# Changing a nanobody's interface with a STAS/SEC14 domain protein

The starting design was a 119-residue nanobody set against a STAS/SEC14 domain-containing protein from Methylomonas. All structures and binding outcomes described here were computed rather than measured.

Target sequence, possibly one domain of the protein: MERFRLSFCNAIKLDDDLAEFVVDEGVEFNLARVEEYHAWIVAHLQSPYLLLVHKVNAYHYDFASQTALGTLPGIKAAAFVVYSHISELTTQVMLSMPRDADWVYRIFNNRDDALIWLGTQRECHAQAVSLEGKF

Starting design: EVQLVESGGGLVQPGGSLTLSCAASGSTSGIIAMAWYRQAPGKKRELVAGIISSGDTLYMDSVKGRFTISRDNAKNSVYLQMNSLRAEDTAVYYCAASVELRDRNKNYWGQGTLVTVSS

Residues are numbered sequentially along each chain, without an antibody scheme. The binder sat over the target's M97–D102 loop, with its A35, Y37, A96, S98 and N107 surrounding target P98. CDR3 also met the target's W103–R106 strand, while CDR2 and nearby framework residues covered target M97 and F63. Binder R45, D103 and K106 formed salt bridges with target D100, R106 and D102, respectively.

## Step 1: D56I

Binder D56, a CDR2 residue with no steady target contact, became isoleucine. The variant ranked far higher and became the best design so far.

I56 only grazed target L89 and V93, while binder L58 shifted from target F63 to V93. Such light contact hardly explains the gain; removing a charge beside a hydrophobic helix surface may have mattered more.

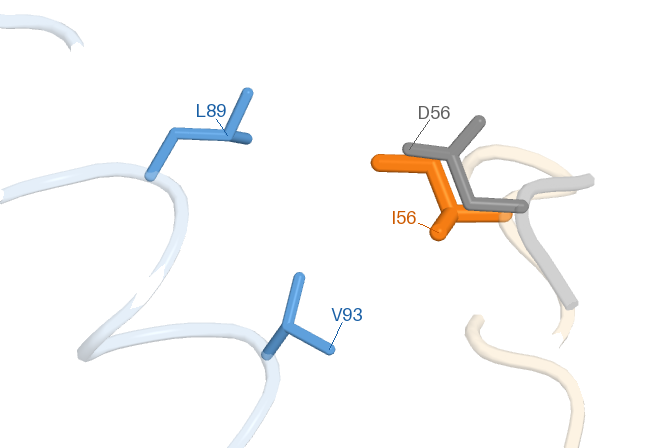
D56I near target L89 and V93, with the old side chain gray, the new one orange and target residues blue. In every panel, a dashed line is a polar contact in that particular model; a bond that most other predictions lack is treated as absent in the text.

## Step 2: I32Y and R104W

Two binder residues became aromatic: I32 in CDR1, which rested on target S96, and R104 in CDR3, which lay against target V104. Predicted affinity was lower, and both changes were dropped.

Each kept its partner, and W104 also reached target D102. Elsewhere, despite some gains, binder Y37 lost a hydrogen bond to target T67 and binder I52 left target M97. The rings may have shifted the fit, but neither can be blamed alone.

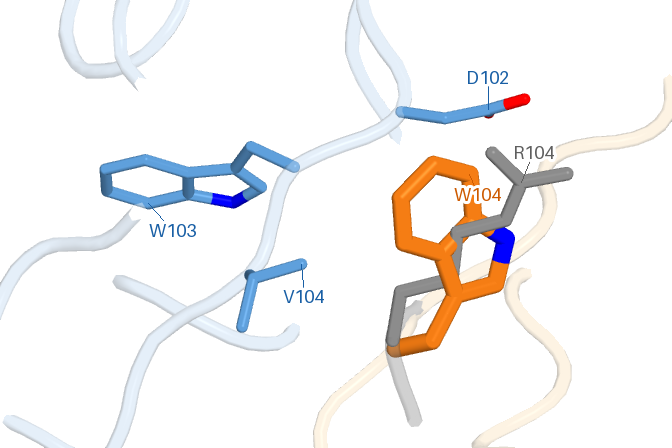
R104W with target D102, W103 and V104.

## Step 3: I52L

Leucine replaced binder I52, which touched target M97 from CDR2. The ranking was about the same, so isoleucine stayed.

L52 leaned on target V93 and S96 instead, apparently trading one modest contact surface for another.

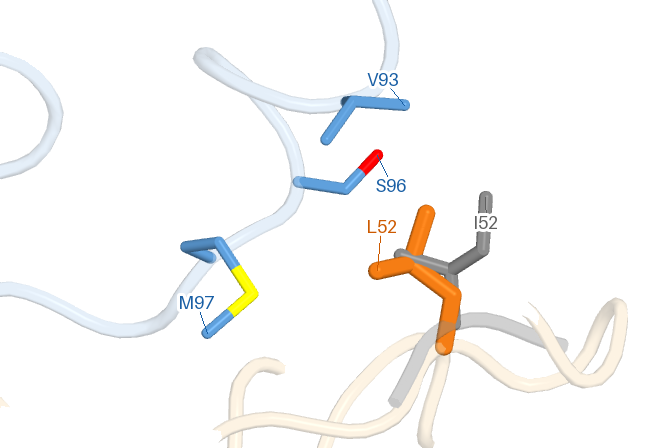
I52L beside target V93, S96 and M97.

## Step 4: N105D

Binder N105 in CDR3 became aspartate. Its backbone had been hydrogen-bonded to that of target W103, and it had both touched and hydrogen-bonded to target Y105. The variant was predicted to bind worse and was set aside.

D105 kept all these contacts, so they do not explain the drop. A charge may be costlier than a neutral amide to withdraw from water here.

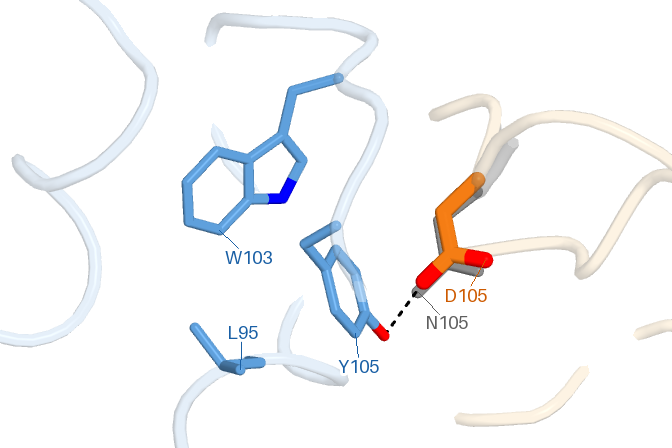
N105D with target L95, W103 and Y105.

## Step 5: R104G

Glycine replaced binder R104, removing the side chain that lay against target V104. This design ranked far lower, and arginine was retained.

G104 merely skimmed the target strand. Binder N105 lost its backbone bond to target W103, and binder Y37 and L58 lost contact with target T67 and V93, respectively. Glycine's flexibility probably loosened CDR3 where it paired with the strand.

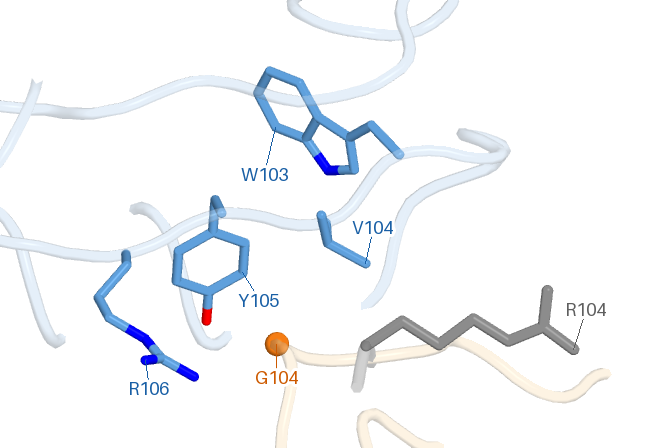
R104G along target W103, V104, Y105 and R106.

## Step 6: A35L

Binder A35, a CDR1 residue touching target P98, was enlarged to leucine. Predicted affinity was much lower, and the change was discarded.

The variant could not be placed reliably on the target, leaving its contacts unknown. Leucine probably took up room that the proline ring needed.

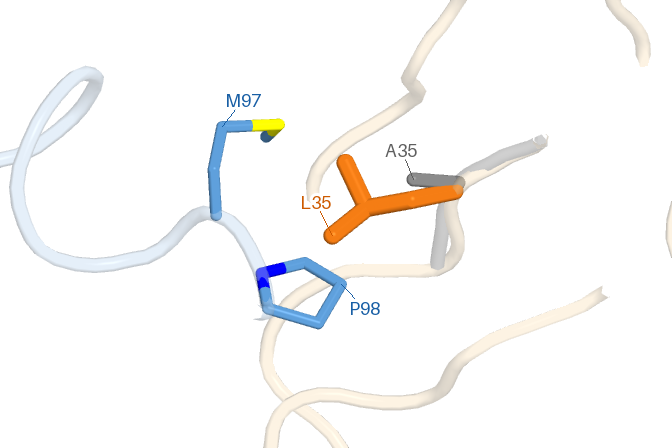
A35L laid onto the earlier design's pose, with target M97 and P98.

## Step 7: S98Q

In CDR3, binder S98 became glutamine. The serine had touched target P98 and hydrogen-bonded to the backbone of target S96. The variant was predicted to bind better, so S98Q joined D56I in the best design so far.

Q98 hydrogen-bonded to the target backbone at L95, S96 and M97 and to target Y105, while resting against S96 and P98. The longer amide apparently reached polar groups that serine could not, outweighing lost packing of binder A33 and I52 on target M97 and of binder R104 on target V104.

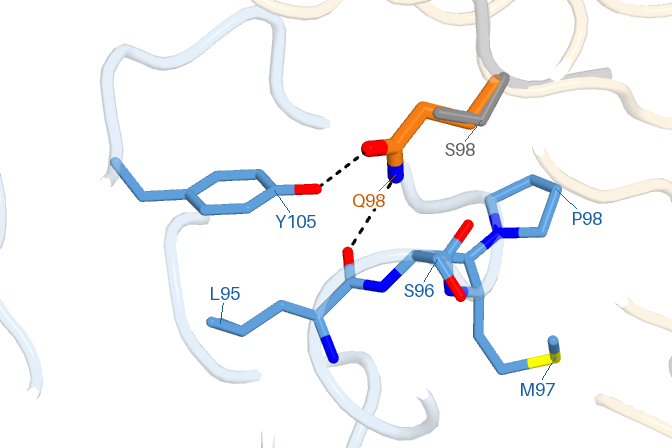
S98Q among target L95, S96, M97, P98 and Y105.

## Step 8: I52L and N105H

Binder I52, now only brushing target V93, S96 and M97, became leucine, and binder N105, bonded to target W103 and Y105, became histidine. The pair ranked higher, and both changes were carried forward.

L52 settled against all three neighbours, and H105 preserved the asparagine's contacts. Leucine may have fitted better now that binder Q98 was present, or histidine's polar ring may have suited target Y105. I52L had made little difference earlier, but in another background, so the credit cannot be assigned.

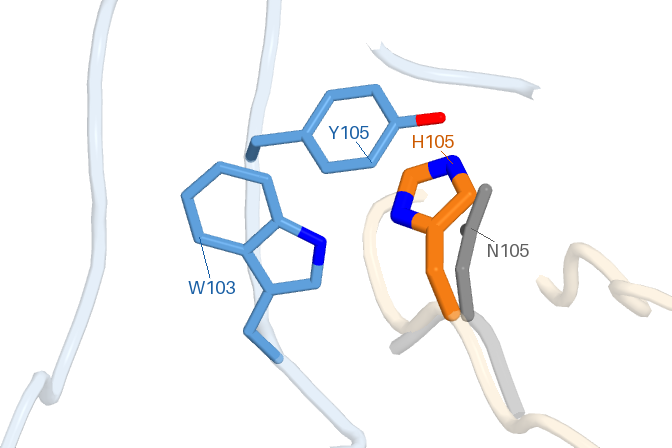
N105H with target W103 and Y105.

## Step 9: Q98R

Arginine replaced binder Q98, which bonded to the target's L95–M97 backbone and Y105. Predicted affinity fell sharply, so glutamine stayed.

Of those hydrogen bonds, R98 kept only the one to L95, and it brought a positive charge close to target R99. Binder R45 also lost its salt bridge with target D100. Lost bonds and charge repulsion probably both contributed.

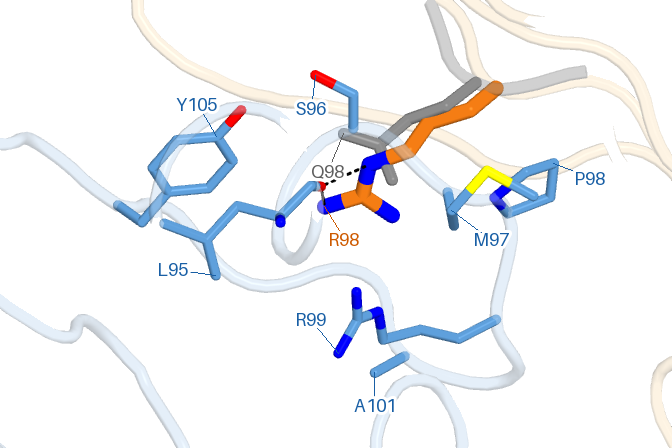
Q98R with target L95–R99, A101 and Y105.

## Step 10: I56F and D103E

Binder I56, by now seated on target L89 and V93, became phenylalanine, and binder D103 became glutamate. D103 had paired with the backbone of target Y105, formed a salt bridge with target R106 and hydrogen-bonded to target W117. Predicted affinity was essentially unchanged, and neither change was adopted.

F56 touched only V93. E103 kept the backbone pairing and salt bridge but lost the hydrogen bond to W117. Both changes preserved the side chain's general character, though opposing effects could also have cancelled.

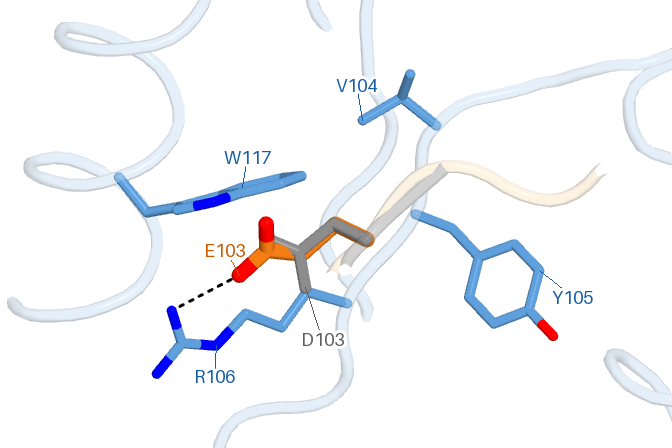
D103E with target V104, Y105, R106 and W117.

## Step 11: H105F

Phenylalanine replaced binder H105, the hydrogen-bonding partner of target W103 and Y105. The design ranked far lower and was not kept.

F105 still lay against target Y105, but its backbone bond moved there from W103, and its ring could not supply a hydrogen bond. This suggests that a polar side chain helped align CDR3 with the strand.

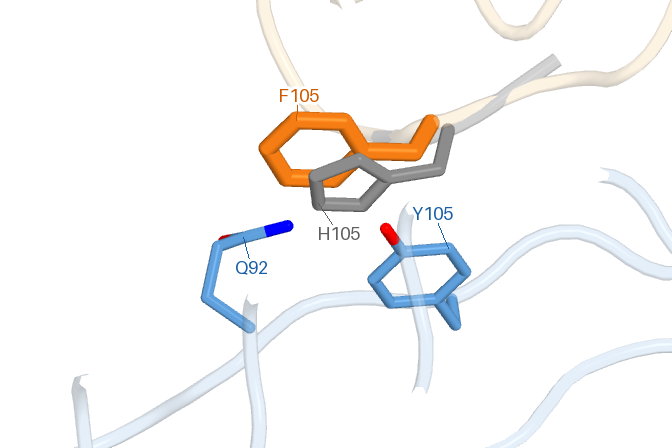
H105F near target Q92 and Y105, with the old binder laid onto the new pose.

## Step 12: R104G and H105N

Binder R104, now only skirting target W103 and V104, became glycine, while binder H105, bonded to target W103 and Y105, returned to asparagine. The pair was predicted to bind far worse and was dropped.

G104 made only glancing contacts, and N105 shifted its backbone bond from target W103 to Y105. Binder L52 and I56 also lost some helix contacts. Given step 5, glycine was the likelier main cause, though the reversion may have added to it.

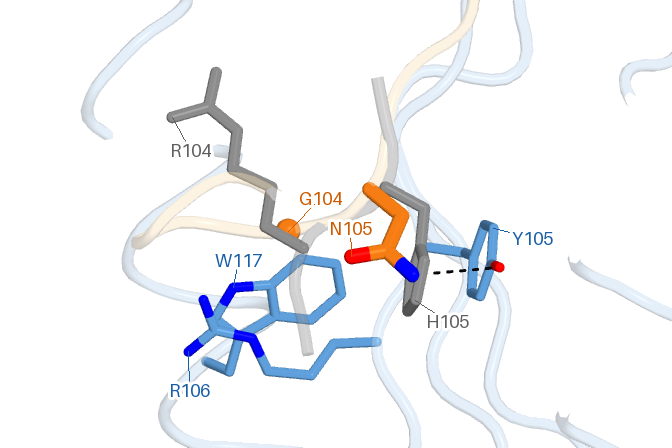
H105N and R104G near target Y105, R106 and W117, with the old binder laid onto the new pose.

## Step 13: A33W and Q98W

Tryptophan replaced both binder A33, which touched target S96, and binder Q98, which bonded to target L95–M97 and Y105. The result ranked far below the best design so far, which stood.

No dependable pose emerged. Two bulky rings probably crowded the target loop, and glutamine's amide was gone too, but the effects cannot be separated.

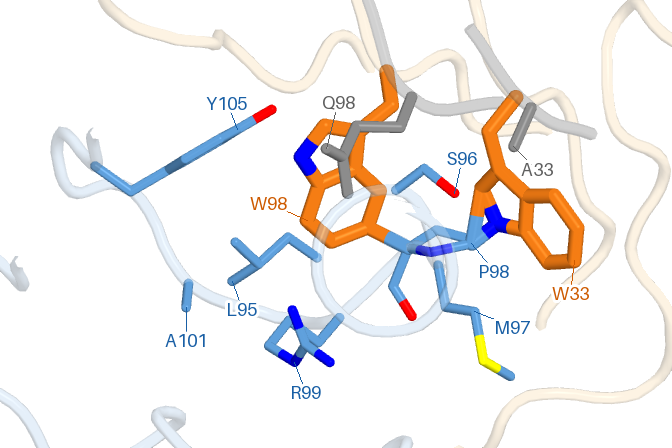
Q98W and A33W with target L95–R99, A101 and Y105.

## Step 14: A96F

Binder A96, which met target P98 from the base of CDR3, became phenylalanine. With predicted affinity far lower, the change was rejected.

The binder's placement was uncertain. As at binder position 35, a small side chain seemed necessary to leave space for the proline.

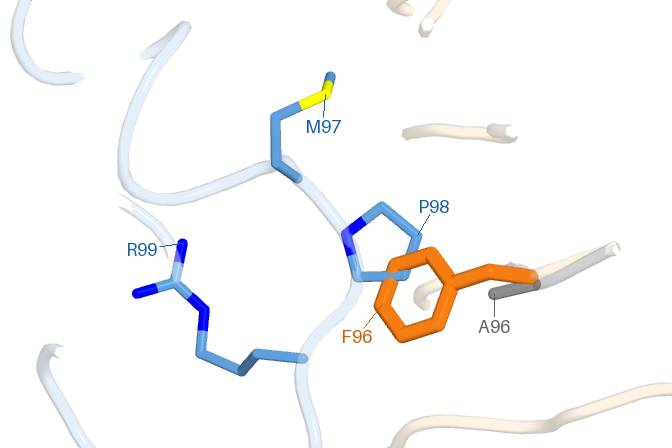
A96F laid onto the earlier design's pose, with target M97, P98 and R99.

## Step 15: H105I

Isoleucine took the place of binder H105 beside target W103 and Y105. The variant was predicted to bind much worse, and histidine remained.

There was no trustworthy pose from which to read contacts. Like phenylalanine, isoleucine lacks a side-chain hydrogen-bonding group, and its branching near the backbone may also have fitted poorly.

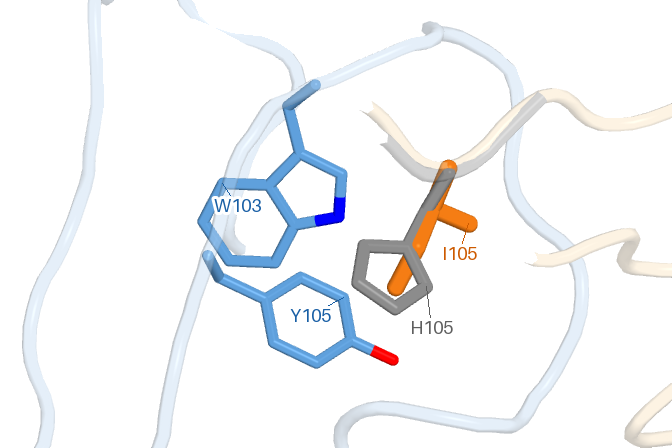
H105I laid onto the earlier design's pose, with target W103 and Y105.

## Step 16: I32F

Binder I32, resting on target S96, became phenylalanine. This ranked lower and was left behind.

F32 scarcely reached S96, binder L52 lost that contact, and binder I56 came away from target L89 and V93. A new salt bridge from binder R104 to target D102 did not compensate. The ring may have nudged the binder off the helix, consistent with the earlier pair containing I32Y.

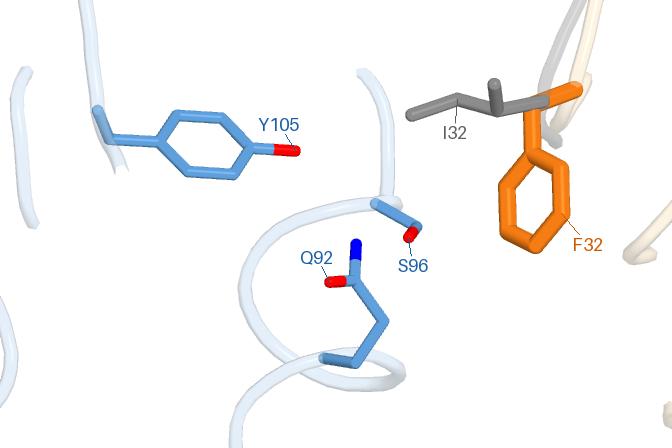
I32F near target Q92, S96 and Y105.

## Step 17: Y59V and H105V

Valine replaced binder Y59, which brushed target F63 from CDR2, and binder H105, which bonded to target W103 and Y105. Predicted affinity was far lower, and neither change was kept.

The complex could not be modelled with confidence. Another nonpolar residue at binder position 105 was a plausible cause, although Y59V was never tested alone.

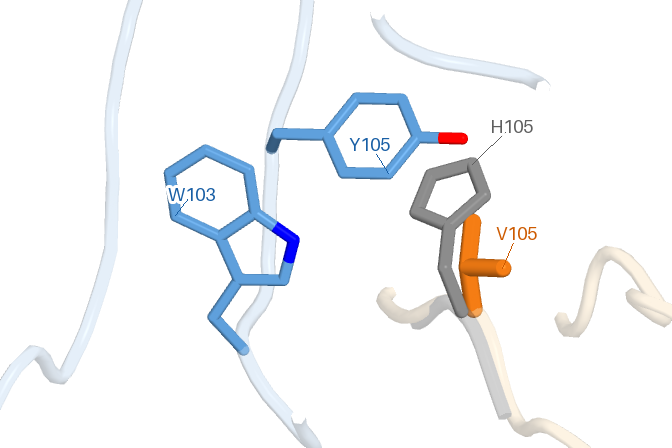
H105V with target W103 and Y105.

## The final design and what the target favors

The best design overall carried I52L, D56I, S98Q and N105H. It ranked far higher than the start and had a confidently predicted interface.

Final design: EVQLVESGGGLVQPGGSLTLSCAASGSTSGIIAMAWYRQAPGKKRELVAGILSSGITLYMDSVKGRFTISRDNAKNSVYLQMNSLRAEDTAVYYCAAQVELRDRHKNYWGQGTLVTVSS

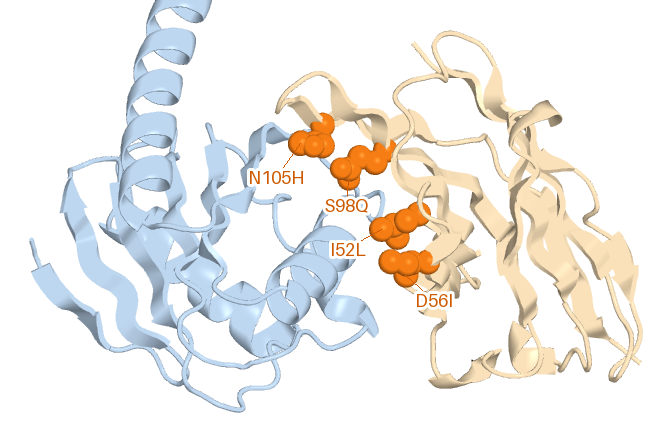
The final complex, with the target pale blue, the binder pale orange and the changed side chains as orange spheres.

The predictions favored a close fit around target P98, with small residues at binder positions 35 and 96 and glutamine at 98 to bond with the adjoining target backbone. Near target L89, V93 and M97, they favored hydrophobic residues at binder positions 52 and 56. Along the target strand, they favored an acid at binder 103 facing target R106, arginine over glycine at binder 104, and a neutral hydrogen-bonding residue, histidine or asparagine, at binder 105. Binder Y37, R45, N107 and W109 also held the loop, and L47, L58 and M60 covered target F63, though none was varied.

The binder changes to avoid, by these predictions, were added bulk around the target proline, arginine at 98, aspartate at 56 or 105, glycine at 104, nonpolar residues at 105 and probably aromatic rings at 32.